# Designing a minibinder against an archaeal SWIM-type domain-containing protein

The target is a SWIM-type domain-containing protein from Archaea.

Target sequence: MGLERMSQKAFKLVKQGRVVKMDNDRYEVVGDHGIYTVARNNAGKLHCTCQGFQTRGRCSHVVAVMIYEAERRRRRKKDVEEKWWNMGEF

Starting binder: EDFFDDFDDLSKEEMIDFIEEILEDNGISPEIINKVIDVLRKNAEKLTPAQLFILGIIAAMIAQNNDEDPEEVISKMNAKTARKIFKVIVKEDD

Structure prediction before any mutation:
């Protein structure tokens, strides 16, 4: 699977709500053919149970988790900025 | 609001700083982070903030998991490829 297609699938997974955060170190990703676990090891490195990751060290599920976390962090940052902006309107 | 609307306000420098934070939080080694960030900065004039994000995330993952040089990964994923990925996501919002 090419990098472009892997990226497209990853964004689709996130947009469709298929990435479920279980805790700080573990996610479940609902794919077309099953549910895959993406988890951080002791070093914080993401690892996926899917065959693609086991074989190639990369998959759309890991990319999806990274996108998911990026969106969550950016949204929290914008919420804080909007709160400070609203407080300044007085 | 669109998923990527949250990123459209970022300058290129702000996006690169944000990518560094994301990579740190996802267990990417400091060595690989530094290499990816350096390559993103070298290519920033050619790329939009959204393209920087896509290239940075994917380059870091591949560099760490496949022992590939981040610069080689990013050169394979040119701005045209990153633009195609970004367009697909924007169209799904409507």
């Amino acid at each position: 699977m090419g990098l472009e297609r892997m990226s497209q699938k990853a964004f689709k997974l996130v947009k469709q709500g298929r990435v479920v955060k279980m805790d700080n170190d573990r996610y479940e990703v609902v794919g077309d053919h099953g549910i895959y676990t993406v988890a951080r090891n002791n070093a914080g490195k993401l690892h996926c149970t899917c065959q693609g990751f086991q074989t190639r060290g990369r998959c759309s599920h890991v990319v999806a988790v990274m996108i998911y976390e990026a969106e969550r962090r950016r949204r929290r940052k914008k919420d804080v900025e909007e709160k400070w902006w609203n407080m300044g309107e007085f | 609001e669109d998923f990527f609307d949250d990123f459209d306000d970022l300058s290129k420098e702000e996006m690169i700083d944000f990518i560094e934070e994301i990579l740190e939080d996802n267990g990417i080694s400091p060595e690989i982070i530094n290499k990816v960030i350096d390559v993103l900065r070298k290519n920033a004039e050619k790329l939009t903030p959204a393209q920087l994000f896509i290239l940075g995330i994917i380059a870091a993952m591949i560099a760490q998991n496949n022992d590939e040089d981040p610069e080689e990964v990013i050169s394979k994923m040119n701005a045209k490829t990153a633009r195609k990925i970004f367009k697909v996501i924007v169209k799904e919002d409507d």

Every structure and binding outcome here comes from computational prediction rather than measurement.

## Step 1: M61H, M77L, T81S

Is this variant predicted to improve on the starting design?

Result: Yes, and it becomes the template, the best design so far, on which further mutations are made. Binder H61 keeps methionine's contacts with target R58, V62 and V63, reaches target F53, and hydrogen-bonds to the backbone of target C59. A ring that also makes polar bonds may suit this site, though the mutations share the credit. Binder L77 still meets target L3, while S81 only grazes target E4.

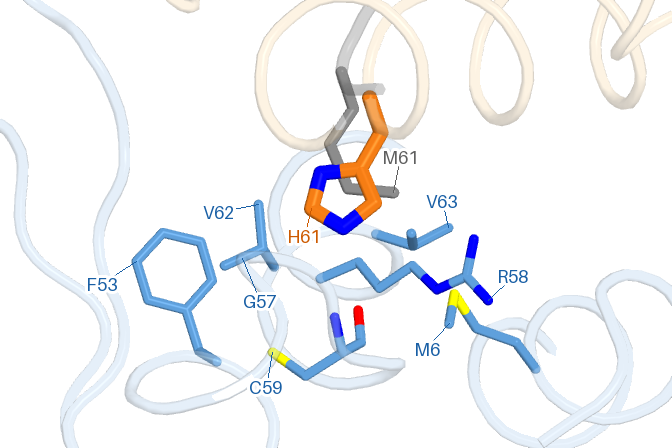
M61H near target F53, R58, C59, V62 and V63, with the old side chain gray, the new one orange and target residues blue. In every panel, a dashed line is a polar contact in that particular model; a bond that most other predictions lack is treated as absent in the text.

## Step 2: I62V, L77G

What would you expect from shortening these two side chains?

Result: Expect roughly unchanged binding, so the template stays. Both positions let go of target L3, while binder V62 retains target R58. Those L3 contacts seem dispensable here.

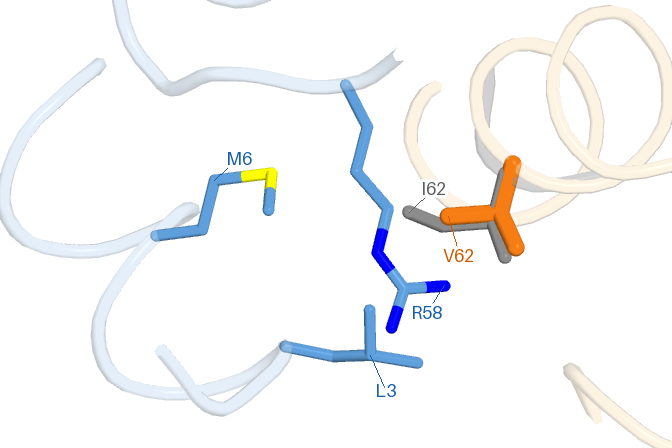
I62V beside target L3, M6 and R58.

## Step 3: L23F, L77Y

Are these two aromatic rings an upgrade?

Result: No, a predicted downgrade, and neither is kept. Binder F23 settles against target M66, and Y77 hydrogen-bonds to the backbone of target L3 and E4. These added contacts do not explain the decline.

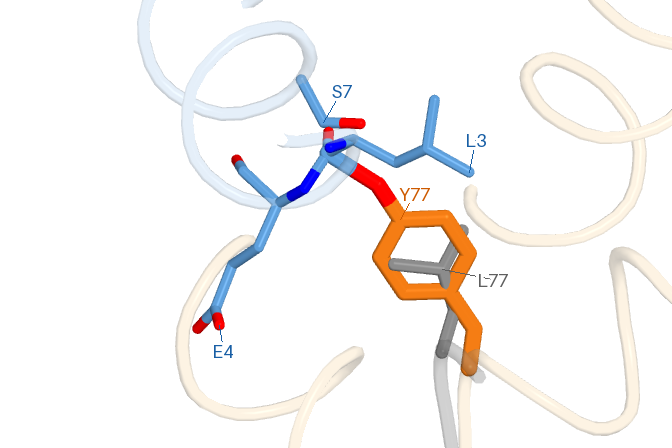
L77Y beside target L3, E4 and S7.

## Step 4: F7E, F18L, D25T

Does this trio help or hurt?

Result: It hurts predicted binding badly and is dropped. Binder E7 loses the ring's contacts with target A70 and R74, and L18 loses target R73. Binder T25 replaces a salt bridge to that arginine with a hydrogen bond. Reduced nonpolar cover and lost charge pairing may both contribute.

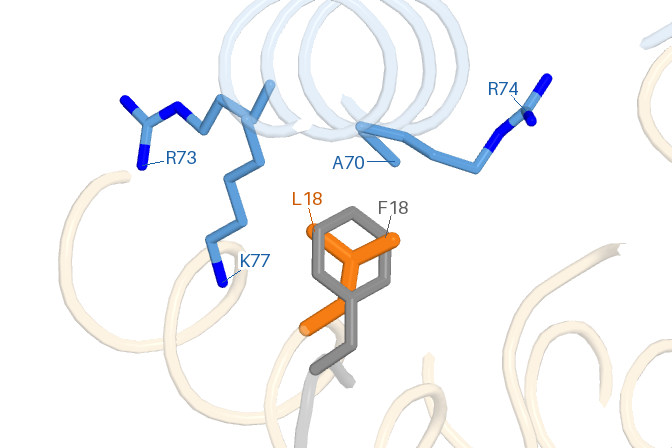
F18L beside target A70, R73, R74 and K77.

## Step 5: I58T, I85T

Are two threonines predicted to improve on the template?

Result: No, they come out roughly equal, and the template stands. Binder T58 hydrogen-bonds to target S7 and T85 to target E4, but binder positions 53, 54 and 85 lose target F11. The polar gains may offset the nonpolar losses.

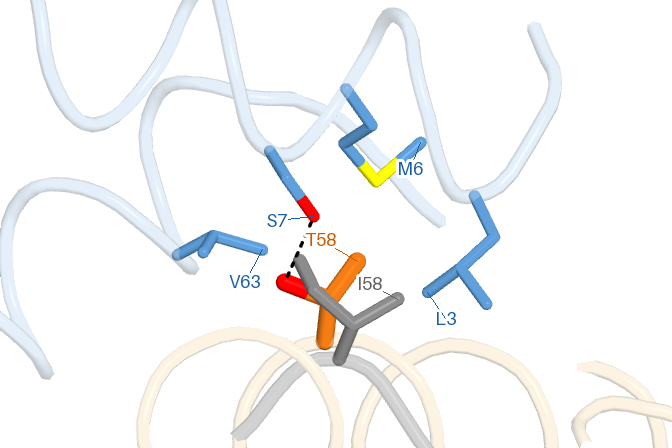
I58T among target L3, M6, S7 and V63.

## Step 6: H61N, S81N

What would you expect from asparagine at both positions?

Result: Expect weaker binding, so neither is kept. Binder N61 touches only target M66, giving up histidine's pocket and its bond to target C59. Position 81 still hardly reaches target E4, making the histidine's loss the likelier cause.

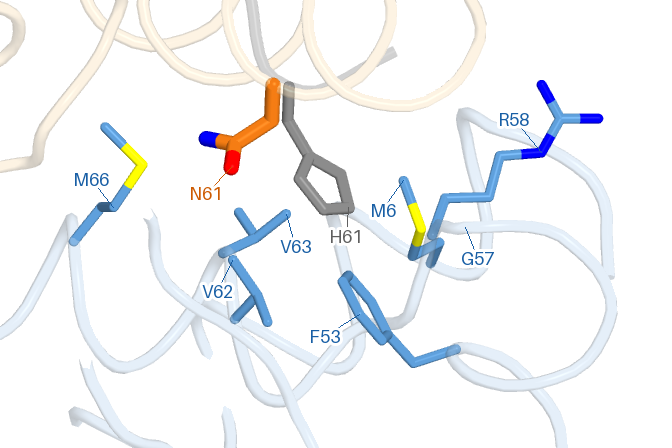
H61N near target F53, R58, V62, V63 and M66.

## Step 7: H61F, E68I

Is this more hydrophobic pair an upgrade?

Result: No, it is a large predicted downgrade and is discarded. Binder F61 occupies histidine's pocket, but its ring cannot hydrogen-bond to target C59. Binder I68 forfeits a salt bridge to target R58. Either polar loss could matter.

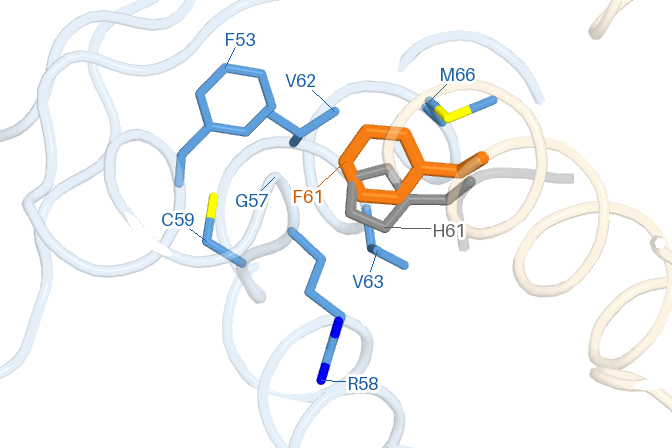
H61F near target F53, R58, C59, V62 and V63.

## Step 8: F3N, S81N

Do these mutations help or hurt?

Result: They hurt in the prediction, and the template holds. Binder F3 lies against target F11, I67 and E71, whereas N3 merely brushes target K15. Binder N81 gains contact with target E4. Losing the aromatic ring is a plausible cause, although S81N also appears in step 6's decline.

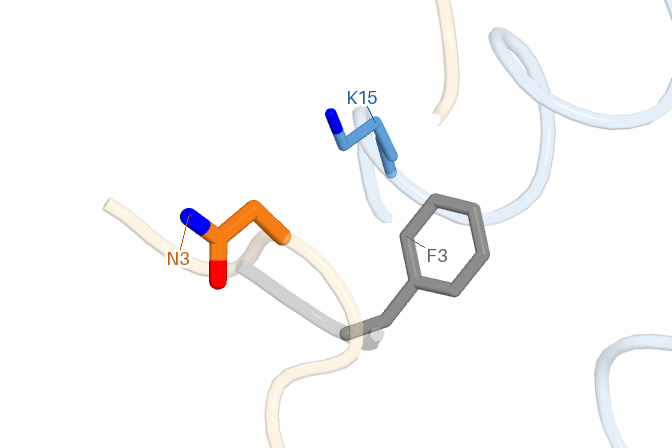
F3N near target K15, with the old binder laid onto the new pose.

## Step 9: L10M, I54M, H61Y

Is this combination predicted to be an improvement?

Result: No, it is a major setback and is dropped. In the template, binder L10 meets target R74, I54 meets target F11, and H61 bonds to target C59. The variant cannot be placed reliably on the target, so contacts cannot tell us which mutation is responsible.

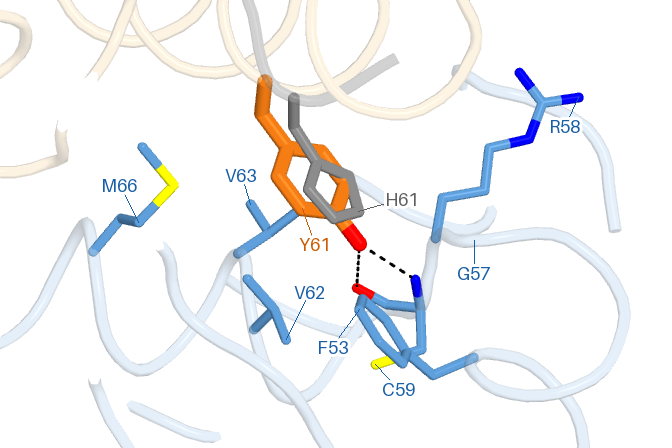
H61Y with target F53, R58, C59, V62 and V63.

## Step 10: F7L, D93P

What would you expect from these changes near the binder's two ends?

Result: Expect stronger binding; this becomes the template. Neither new residue holds a steady target contact. Binder F3 leaves target I67 and takes over target A70 and R74 from F7, while binder F4 gains target V14. Binder D6 also no longer sits close to the like-charged target E71. The first helix may simply seat better.

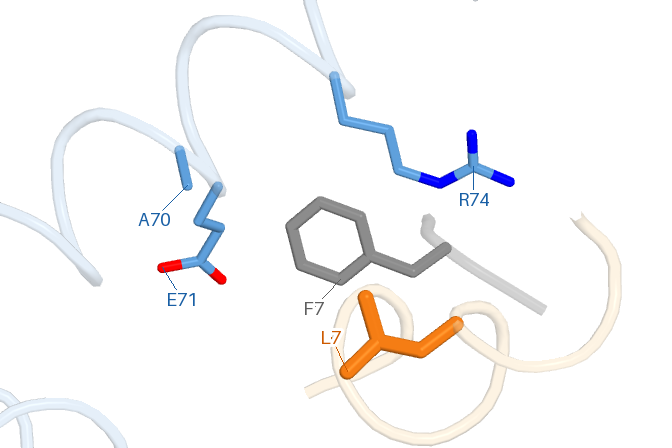
F7L beside target A70, E71 and R74.

## Step 11: D6E, I62W

Are these larger side chains an upgrade?

Result: No, the prediction is a sideways move, and the template stays. Binder E6 preserves the salt bridge to target K78, and W62 adds target M6, while L10 loses target R74. Together with step 2, this suggests that position 62 tolerates very different hydrophobic sizes.

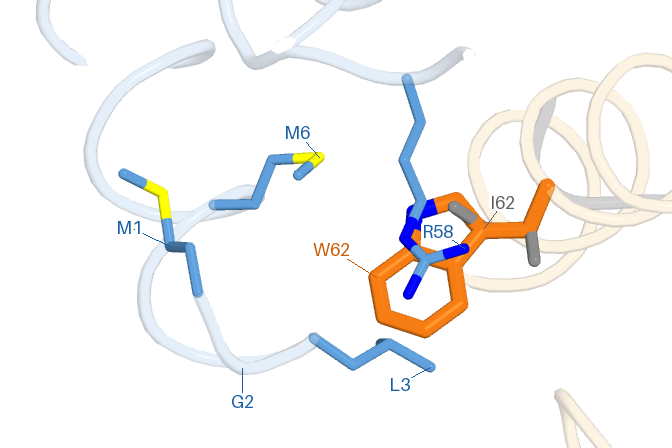
I62W beside target L3, M6 and R58.

## Step 12: E21K, I22M

Does changing these neighbours help or hurt?

Result: It hurts modelled binding severely, so both are dropped. Binder K21 loses glutamate's salt bridges to target R73 and K77, and M22 keeps target A70 but loses R73. Placing a positive charge against this basic patch probably explains much of the cost.

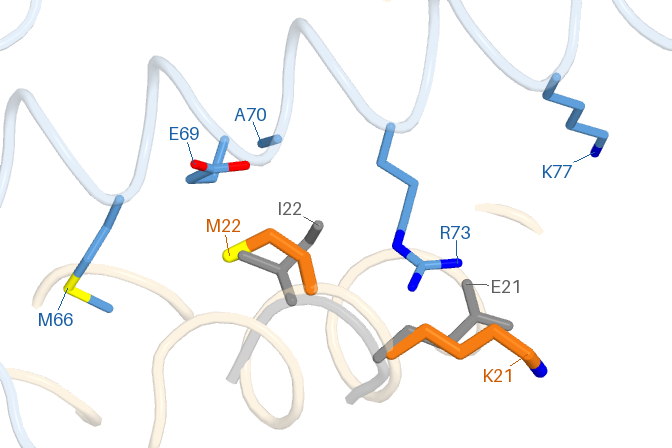
E21K and I22M near target A70, R73 and K77.

## Step 13: V88E, D94S

Is this pair predicted to improve on the template?

Result: Yes, and both carry forward. Binder E88 only skims target Q8, where valine rests against Q8 and K12, and S94 just reaches target K15. Meanwhile, binder E92 gains contact with target K12 and a backbone hydrogen bond with target K15. The benefit may come indirectly, from a repositioned tail.

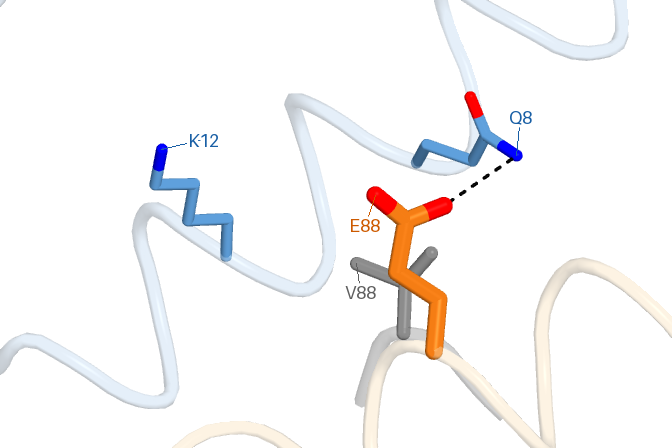
V88E beside target Q8 and K12.

## Step 14: D6E, N66A

What would you expect when D6E returns alongside N66A?

Result: Expect stronger binding, and both join the template. Binder E6 still pairs with target K78, while A66 gives up a hydrogen bond to the backbone of target R56. Elsewhere, binder S81 gains a hydrogen bond to target E4. That may help, but the mutated residues' own contacts do not explain the gain.

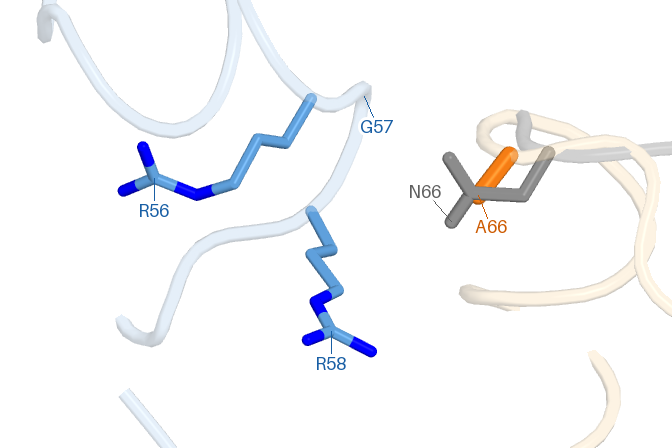
N66A beside target R56, G57 and R58.

## Step 15: F4Y, E88L, V90D

Is this set an upgrade?

Result: No, it is a steep predicted downgrade and is set aside. Binder F4 nestles among target F11, V14, K15 and I67, but Y4 retains only F11, perhaps because its hydroxyl suits this largely nonpolar site poorly. Binder L88 loses the hydrogen bond that E88 makes to target Q8 in the current template. Position 90 remains marginal, beside target K15.

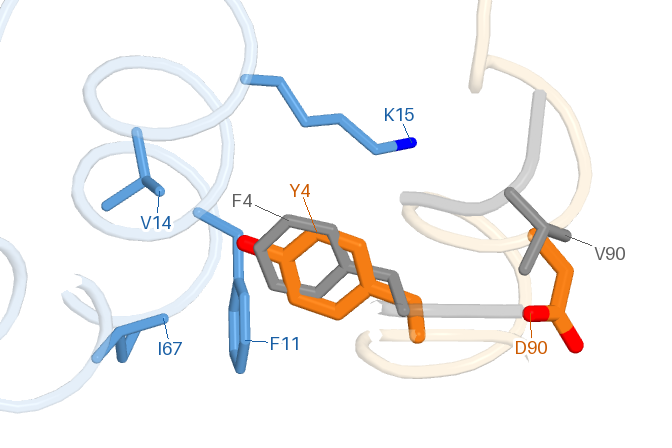
F4Y and V90D with target F11, V14, K15 and I67.

## Step 16: E88Y, I89M

Do these adjacent mutations help or hurt?

Result: They hurt predicted binding greatly, and the template is unchanged. Binder Y88 touches target Q8 without the hydrogen bond, while M89 maintains contact with target F11 and K15. As in step 15, binder E92 loses target K12. The shared losses suggest that E88 matters, though neither step isolates it.

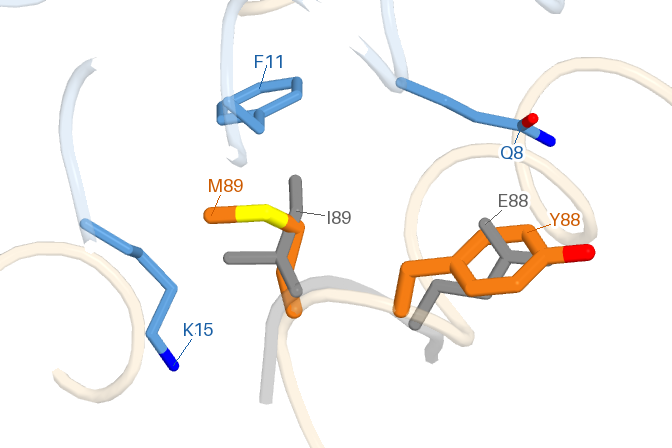
E88Y and I89M near target Q8, F11 and K15.

## Step 17: Q64E, K76E

Are two more glutamates predicted to be an improvement?

Result: Yes, and they enter the template. Binder E64 adds a salt bridge to its contact with target K45. Binder E76 pairs with target R58 and leans on target L3, which lysine scarcely reaches. Binder H61 also gains a hydrogen bond to the backbone of target G57. Matching the target's positive charges is the likely benefit.

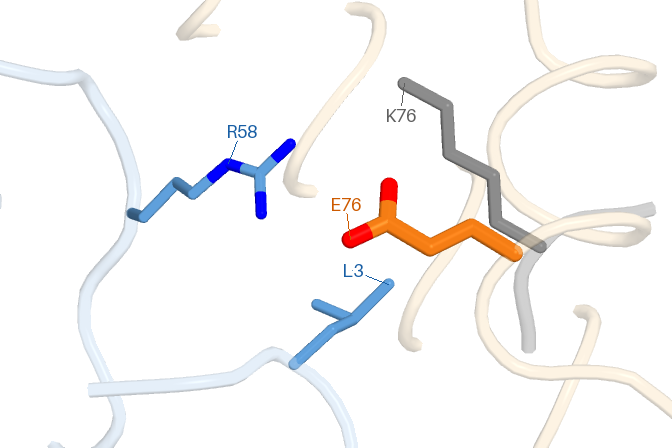
K76E beside target L3 and R58.

## Step 18: E21Y, E76Y

What would you expect from swapping these glutamates for tyrosines?

Result: Expect much weaker binding, so the template stays. Binder Y21 hydrogen-bonds to target R73 in place of a salt bridge, and Y76 keeps target L3 but loses the bridge to target R58. Neutral rings appear to be poor substitutes for charges beside these arginines.

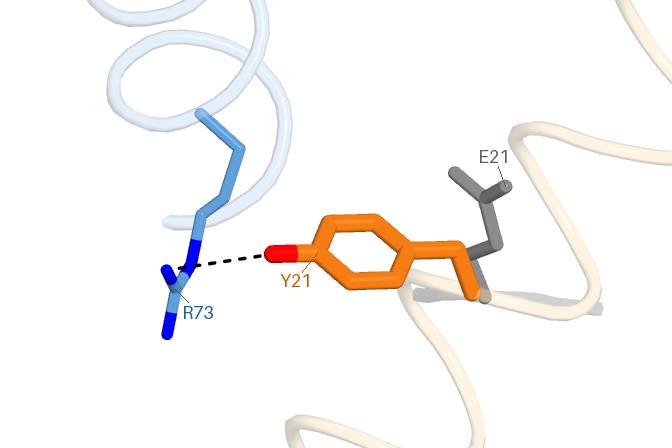
E21Y beside target R73.

## The final design

The best design comes from step 17 and carries D6E, F7L, M61H, Q64E, N66A, K76E, M77L, T81S, V88E, D93P and D94S. It is predicted to bind far better than the start, with a confidently modelled interface.

Final binder: EDFFDELDDLSKEEMIDFIEEILEDNGISPEIINKVIDVLRKNAEKLTPAQLFILGIIAAHIAENADEDPEEVISELNAKSARKIFKEIVKEPS

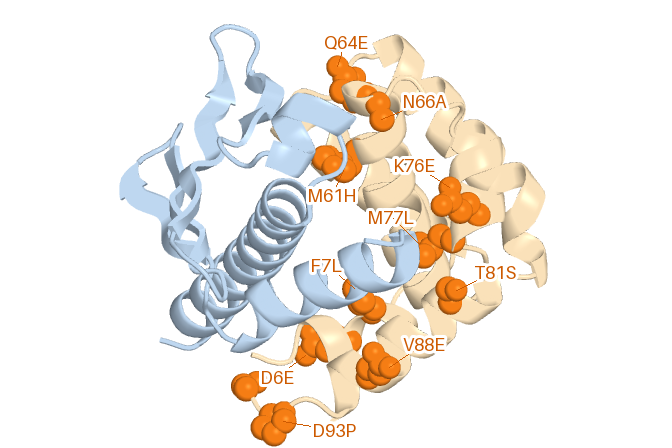
The final complex, with the target pale blue, the binder pale orange and side chains that differ from the start as orange spheres.

## What does this target want from a binder?

The predictions favor a nonpolar core. Binder F3, F4, F18, I22, F53, I54, I57, I58, I85 and I89 cover the target's helical face around F11, V63, M66, I67 and A70. At binder position 61 they favor histidine, which both lies against target V62 and V63 and hydrogen-bonds to the nearby loop backbone.

Around that core they favor acidic side chains: binder E21 and D25 for target R73, E64 for target K45, E68 and E76 for target R58, and E88 for target Q8. Binder position 62 appears tolerant of size changes.

They argue against shrinking binder F3 or F18, putting tyrosine at 4 or 77, replacing H61, or removing those acidic charges. Because every step combines mutations, these preferences for single positions remain inferences.